The target is a KTSC domain-containing protein from Methanosphaera stadtmanae.

Target sequence: MDRIPVESSYINSVGYDIHSSTLEIEFKPDYVVFDYLNVPYSVYVAFMNSSSLGKFFHKYIKHHYQDVQII

Starting nanobody, numbered sequentially along the chain: EVQLVESGGGLVQPGGSLRLSCAASGFTDNDYFMAWFRQAPGKEREGVSGILPEFGVIYYADSVKGRFTISSDNAKNTVYLQMNSLRPEDTAVYYCARPSNPLVFTLEPGGMDYWGKGTLVTVSS

Predicted starting complex, target first:
Amino acid sequence: MDRIPVESSYINSVGYDIHSSTLEIEFKPDYVVFDYLNVPYSVYVAFMNSSSLGKFFHKYIKHHYQDVQII
Amino acid sequence: EVQLVESGGGLVQPGGSLRLSCAASGFTDNDYFMAWFRQAPGKEREGVSGILPEFGVIYYADSVKGRFTISSDNAKNTVYLQMNSLRPEDTAVYYCARPSNPLVFTLEPGGMDYWGKGTLVTVSS
Repeated sequence: MDRIPVESSYINSVGYDIHSSTLEIEFKPDYVVFDYLNVPYSVYVAFMNSSSLGKFFHKYIKHHYQDVQII
Repeated sequence: EVQLVESGGGLVQPGGSLRLSCAASGFTDNDYFMAWFRQAPGKEREGVSGILPEFGVIYYADSVKGRFTISSDNAKNTVYLQMNSLRPEDTAVYYCARPSNPLVFTLEPGGMDYWGKGTLVTVSS
């Protein structure tokens, strides 16, 4: 999955696969990568347009979707 | 009691402006997407604009981009819709709406659970 670099103290890059509805996030500082499963496209769009990716992640993504560490 | 109350509708000439307000009350959690919808006679209710205030997430329907501006005053639990360069086709009842699900961020009416009674906007010469 291709990821886009983002401006955040907490998140390094973000990707989304529309066919599987999988949100992929690379975190700072260790560059671990997680997949978040069954995330609606509208949630991904709101996330990417938010003023703070880290705060949005904690409020609306973390613990709301099944996650799998892939790196 | 949970309420959404719209105000600011009226009669205005084409090219004019109106500012709509939506005051929210009775909600215990205000971290939700809020949206404006409109319904013209004989038409389906359609999304106009939406806002998630804390995160600056803002949506507009293509038909209103550049003419309408959504904003919020979180201290007053109020969302505003500034409508400029109004056209006869903007004539409709305007509704404020909010989901009960905090993960809904769309302008689809089916995602909304709380609705105001609406305020009429008439754009006519």

Every structure and outcome here reflects how a predictive model sees the interface, and none is a laboratory measurement.

## F55L + Y59F

What does F55L + Y59F do in the nanobody's CDR2? The mutant ranks higher and becomes the parent. L55 keeps the old phenylalanine's hydrogen bonds to target S51 and its packing against target K55, F56 and Y60, but gives up S50 and K59. Binder F59, without tyrosine's hydroxyl, touches target A46 as well as V45, and binder L52 now reaches target F56. The nonpolar surfaces may fit more closely, though neither swap can be credited alone.

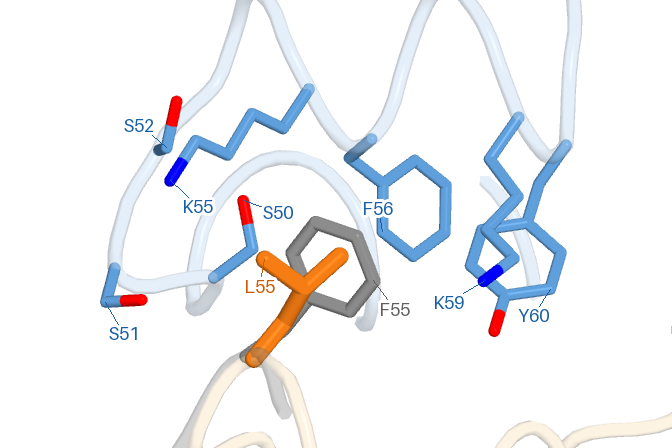
F55L near target S51, K55, F56 and Y60, with the old side chain gray, the new one orange and target residues blue. In every panel, a dashed line is a polar contact in that particular model; the text follows the consensus of the predictions, so the two can differ.

## L55I + F105I

How does the pair L55I + F105I fare? It ranks far lower, with no reliable placement on the target. In the parent, CDR3's F105 covers target V43, A46, F56 and Y60. Isoleucine offers less surface for that hydrophobic patch, and at binder position 55 it branches beside a hydrogen-bonded backbone. Either could be responsible.

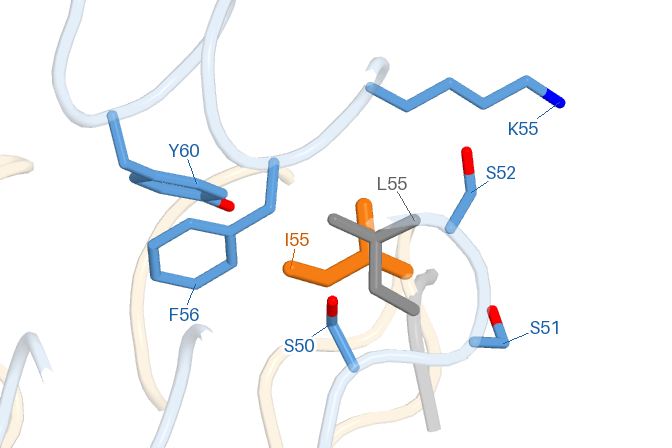
L55I beside target S51, K55, F56 and Y60.

## L55F + F105K

What about L55F + F105K? The predicted loss is large, and the complex is too uncertain to assign contacts. The starting nanobody docks with F55, so suspicion falls on F105K, which would put a charge against the target's hydrophobic patch. That swap is not tested alone.

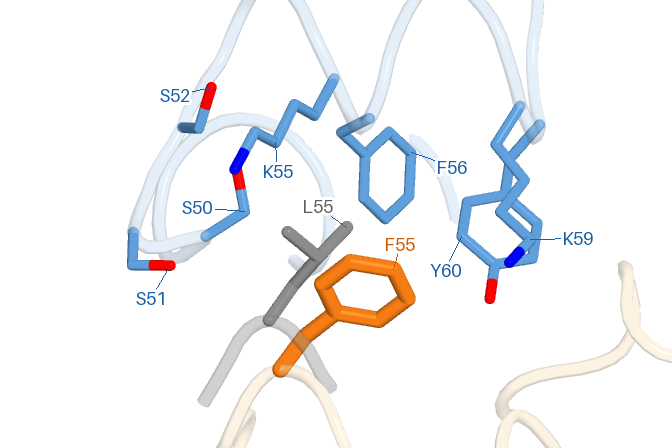
L55F laid onto the parent's pose near target S51, F56, K59 and Y60.

## G110A

What follows from G110A in CDR3? The rank holds about level, and the parent stays. Neither glycine nor alanine makes lasting contact with the target, and the loop seems to accommodate the extra methyl group.

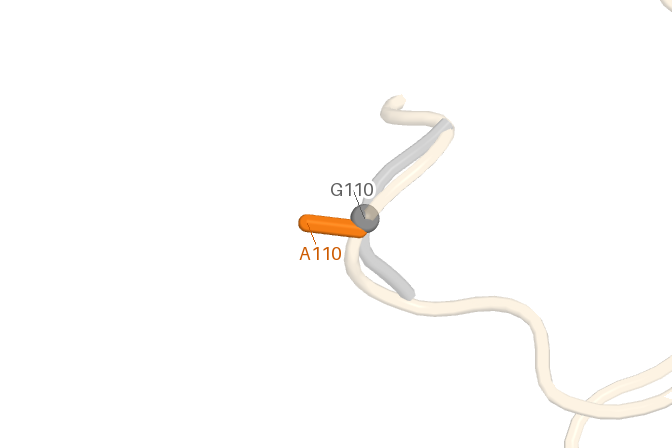
G110A, with no target residue close enough to draw.

## L52Y + F105A

Where does L52Y + F105A land? It ranks far below the parent, and no dependable binding mode emerges. CDR2's L52 and CDR3's F105 both normally rest on target F56 and Y60. Tyrosine may crowd this shared surface, while alanine would leave much of it uncovered.

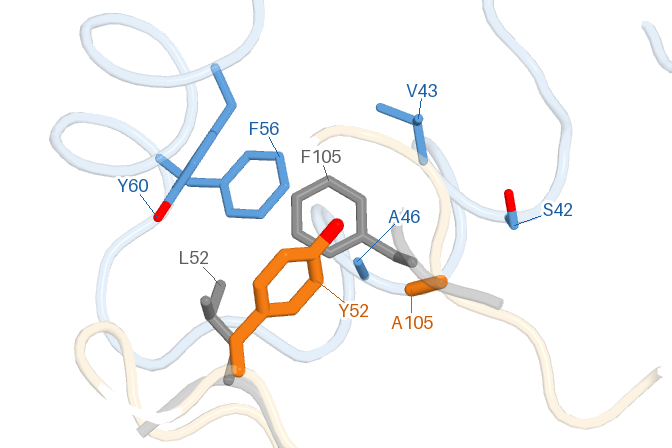
L52Y + F105A near target V43, A46, F56 and Y60.

## L55W

How does L55W compare with the parent? It is a predicted loss. Tryptophan keeps leucine's contacts, including the hydrogen bonds to target S51, and adds target K59. However, binder L52 loses target F56, a contact also absent with the original F55. A bulky ring may keep its neighbour from settling in, so touching more residues need not mean fitting better.

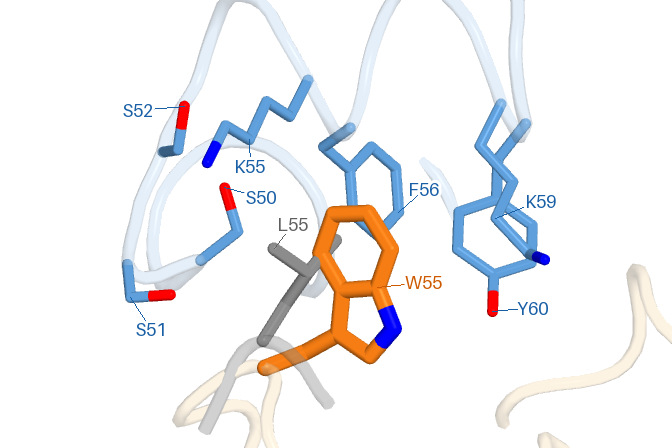
L55W among target S51, K55, F56, K59 and Y60.

## L55G + F59I

What happens with L55G + F59I? This mutant ranks lower. G55 only grazes target S50 and S51, losing leucine's packing and hydrogen bonds, while I59 has no stable contact where phenylalanine met target V45 and A46. Binder L52 leaves target F56, and CDR1's D31 loses its packing on target K59 and hydrogen bond to Y60. Shrinking both side chains appears to loosen the wider interface.

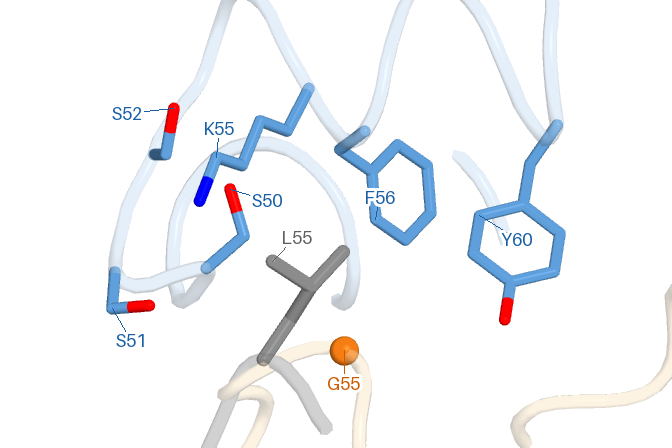
L55G beside target S50, S51, F56 and Y60.

## D31N + F59L

And D31N + F59L? The ranking is essentially unchanged, so the parent is kept. Neutral N31 lacks aspartate's salt bridge to target K59 and only brushes K59 and Y60. Binder L59 skims target V45 and N49, L52 loses target F56, and CDR2's E54 gains packing against target K59. These mostly thinner contacts do not explain the level result.

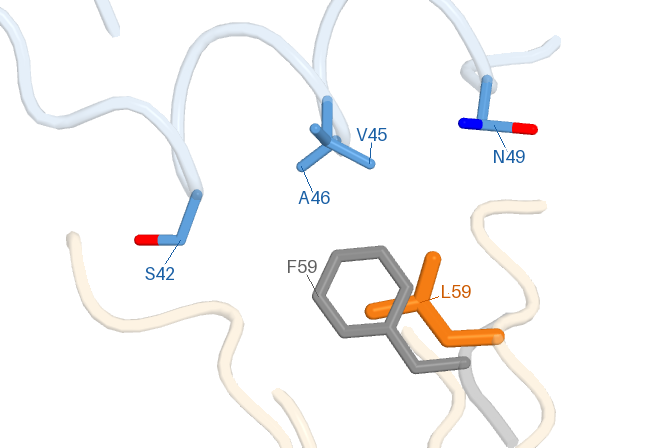
F59L near target S42, V45, A46 and N49.

## L55I + F59P

What does the model make of L55I + F59P? It predicts a large loss and cannot place the nanobody with confidence. Proline removes the ring that meets target V45 and A46 and may distort the binder's backbone. Isoleucine may also suit the site by target S51 poorly, but both mutants carrying it have a second swap.

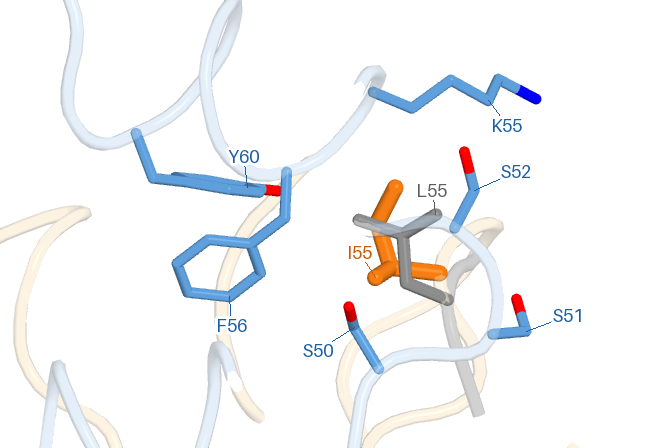
L55I near target S50, S51, K55 and F56.

## L55W + F59Y

How do L55W + F59Y behave together? The mutant ranks far lower, with no trustworthy docked structure. L55W alone costs less, so the hydroxyl restored near target V45 and A46 seems to deepen the loss. The starting design docks with Y59, which suggests that its cost depends on the surrounding residues.

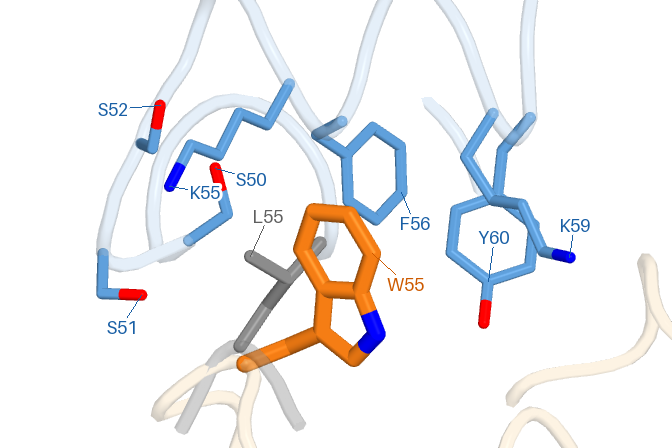
L55W next to target S51, K55, F56, K59 and Y60.

## P102K

What is the effect of P102K in CDR3? It brings a predicted gain and is carried into the new parent. Proline hardly reaches target Y60, whereas lysine packs against it. The long hydrocarbon stem can plausibly lie along the aromatic ring with its charge still exposed to water. Removing proline may also free the loop to adjust.

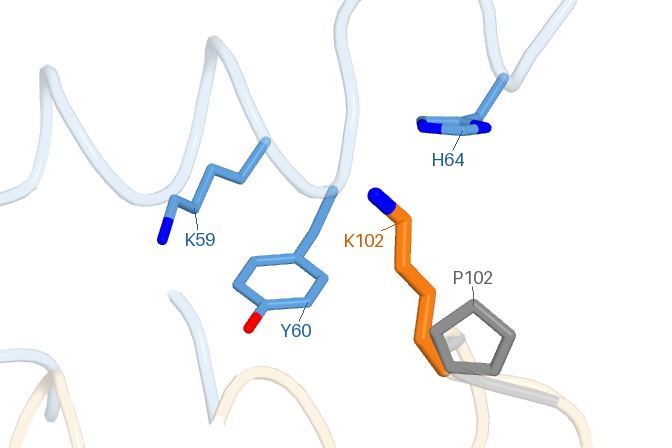
P102K near target K59, Y60 and H64.

## D31A + L55R

Where does D31A + L55R leave the design? It ranks far lower, and its position on the target is unresolved. Alanine cannot form a salt bridge to target K59, while arginine brings bulk and positive charge near target K55 and K59. Since the D31N mutant loses that bridge without dropping, arginine is a plausible cause, though an unproven one.

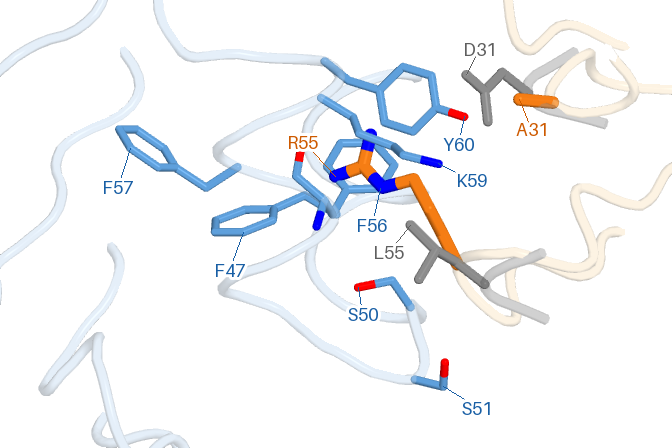
D31A + L55R laid onto the parent's pose near target S51, F56, K59 and Y60.

## D31E + F59W

How does D31E + F59W turn out? The result is a predicted loss. E31 packs on target K59 and Y60 and keeps the hydrogen bond to Y60, but makes no salt bridge despite its charge. Binder W59 retains target A46 and loses V45, while L55 picks up target S50. The larger side chains may sit less well, and their effects cannot be separated.

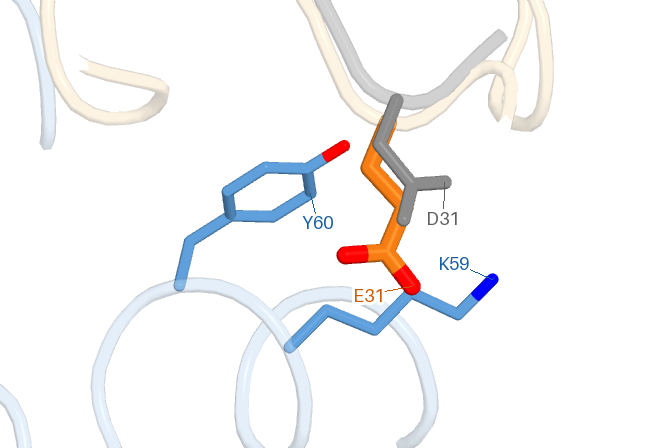
D31E beside target K59 and Y60.

## V57M + K102M

What comes of V57M + K102M? It falls far in rank, leaving no credible arrangement to inspect. CDR2's compact V57 normally sits against target A46 and S50, where methionine may be too long. The other swap replaces the lysine on target Y60 with an uncharged chain, so either could contribute.

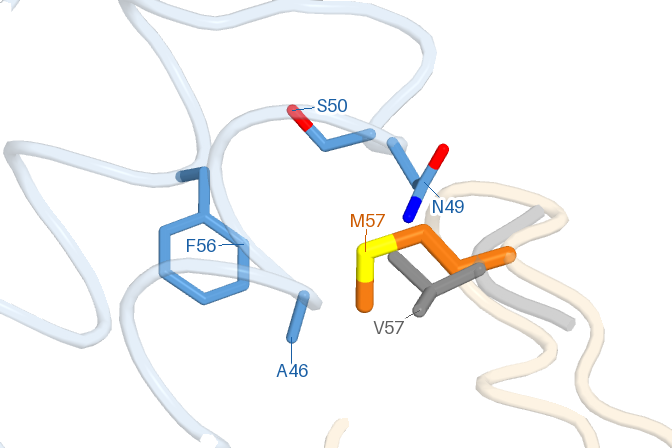
V57M near target A46, N49, S50 and F56.

## D31L + E54L

What if the swaps are D31L + E54L? The model predicts a large loss and settles on no clear complex. In the parent, both acids form salt bridges with target K59. Two leucines would leave that lysine without either partner, suggesting that some negative charge nearby matters.

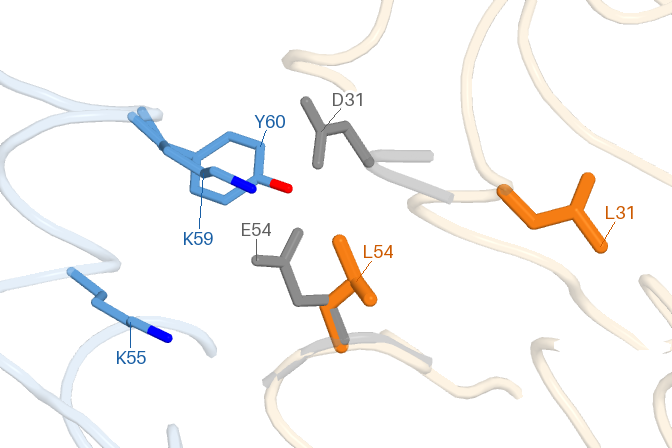
D31L + E54L laid onto the parent's pose near target K55, K59 and Y60.

## G110A + G111D

How does G110A + G111D do? It ranks higher, and both CDR3 swaps are kept. Neither position holds a steady target contact before or after, so contacts do not explain the gain. G110A alone made little difference in an earlier parent, which points to G111D or the combination, perhaps through a less flexible loop.

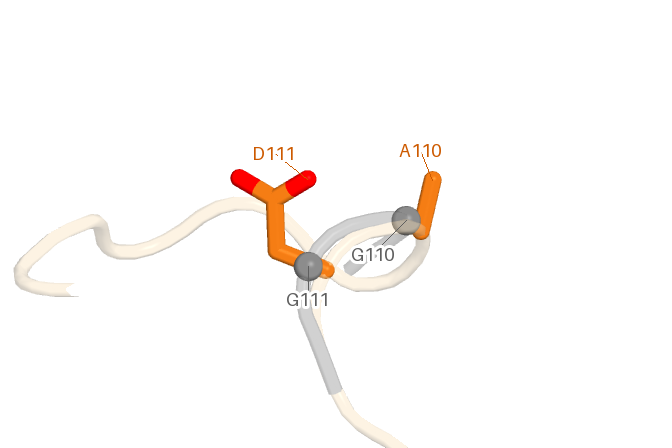
G110A + G111D, with no target residue near enough to show.

## What the target wants

Which design comes out best overall? It carries F55L + Y59F + P102K + G110A + G111D and ranks far above the start, with a moderately confident predicted interface.

Final sequence: EVQLVESGGGLVQPGGSLRLSCAASGFTDNDYFMAWFRQAPGKEREGVSGILPELGVIFYADSVKGRFTISSDNAKNTVYLQMNSLRPEDTAVYYCARPSNKLVFTLEPADMDYWGKGTLVTVSS

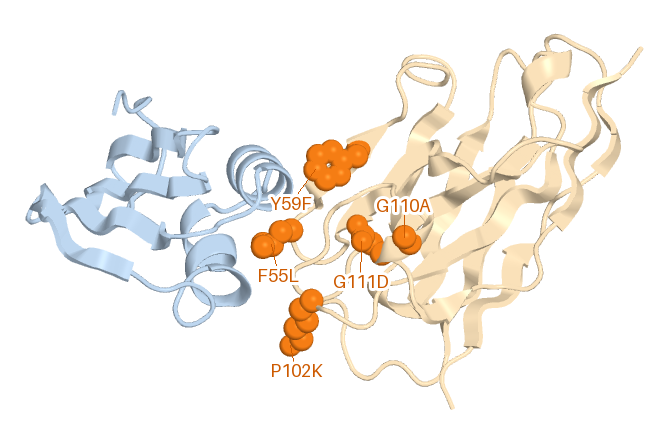
The final complex, with the target pale blue, the binder pale orange and side chains that differ from the start as orange spheres.

What do the predictions favor? They favor hydrophobic cover for target F56 and Y60, supplied by binder L52, L55 and F105, with L55 also hydrogen-bonding through the backbone to target S51. Binder K102 and L103 add packing on target Y60, and L103 reaches H64. Along the target's V43 to A46 stretch, the preferred set is aromatic F105, compact V57 and F59, although a mutant with L59 holds level. Target K59 is met by the binder's acids D31 and E54, and the D31 bridge appears dispensable when E54 remains. Away from the interface, A110 and D111 are favored together.

What do they argue against? Tryptophan at binder position 55 ranks lower by itself. The other warnings come from paired swaps and are less certain: replacing F105, putting glycine, isoleucine or arginine at 55, enlarging 52 or 57, using proline or tryptophan at 59, and removing both acids that face target K59.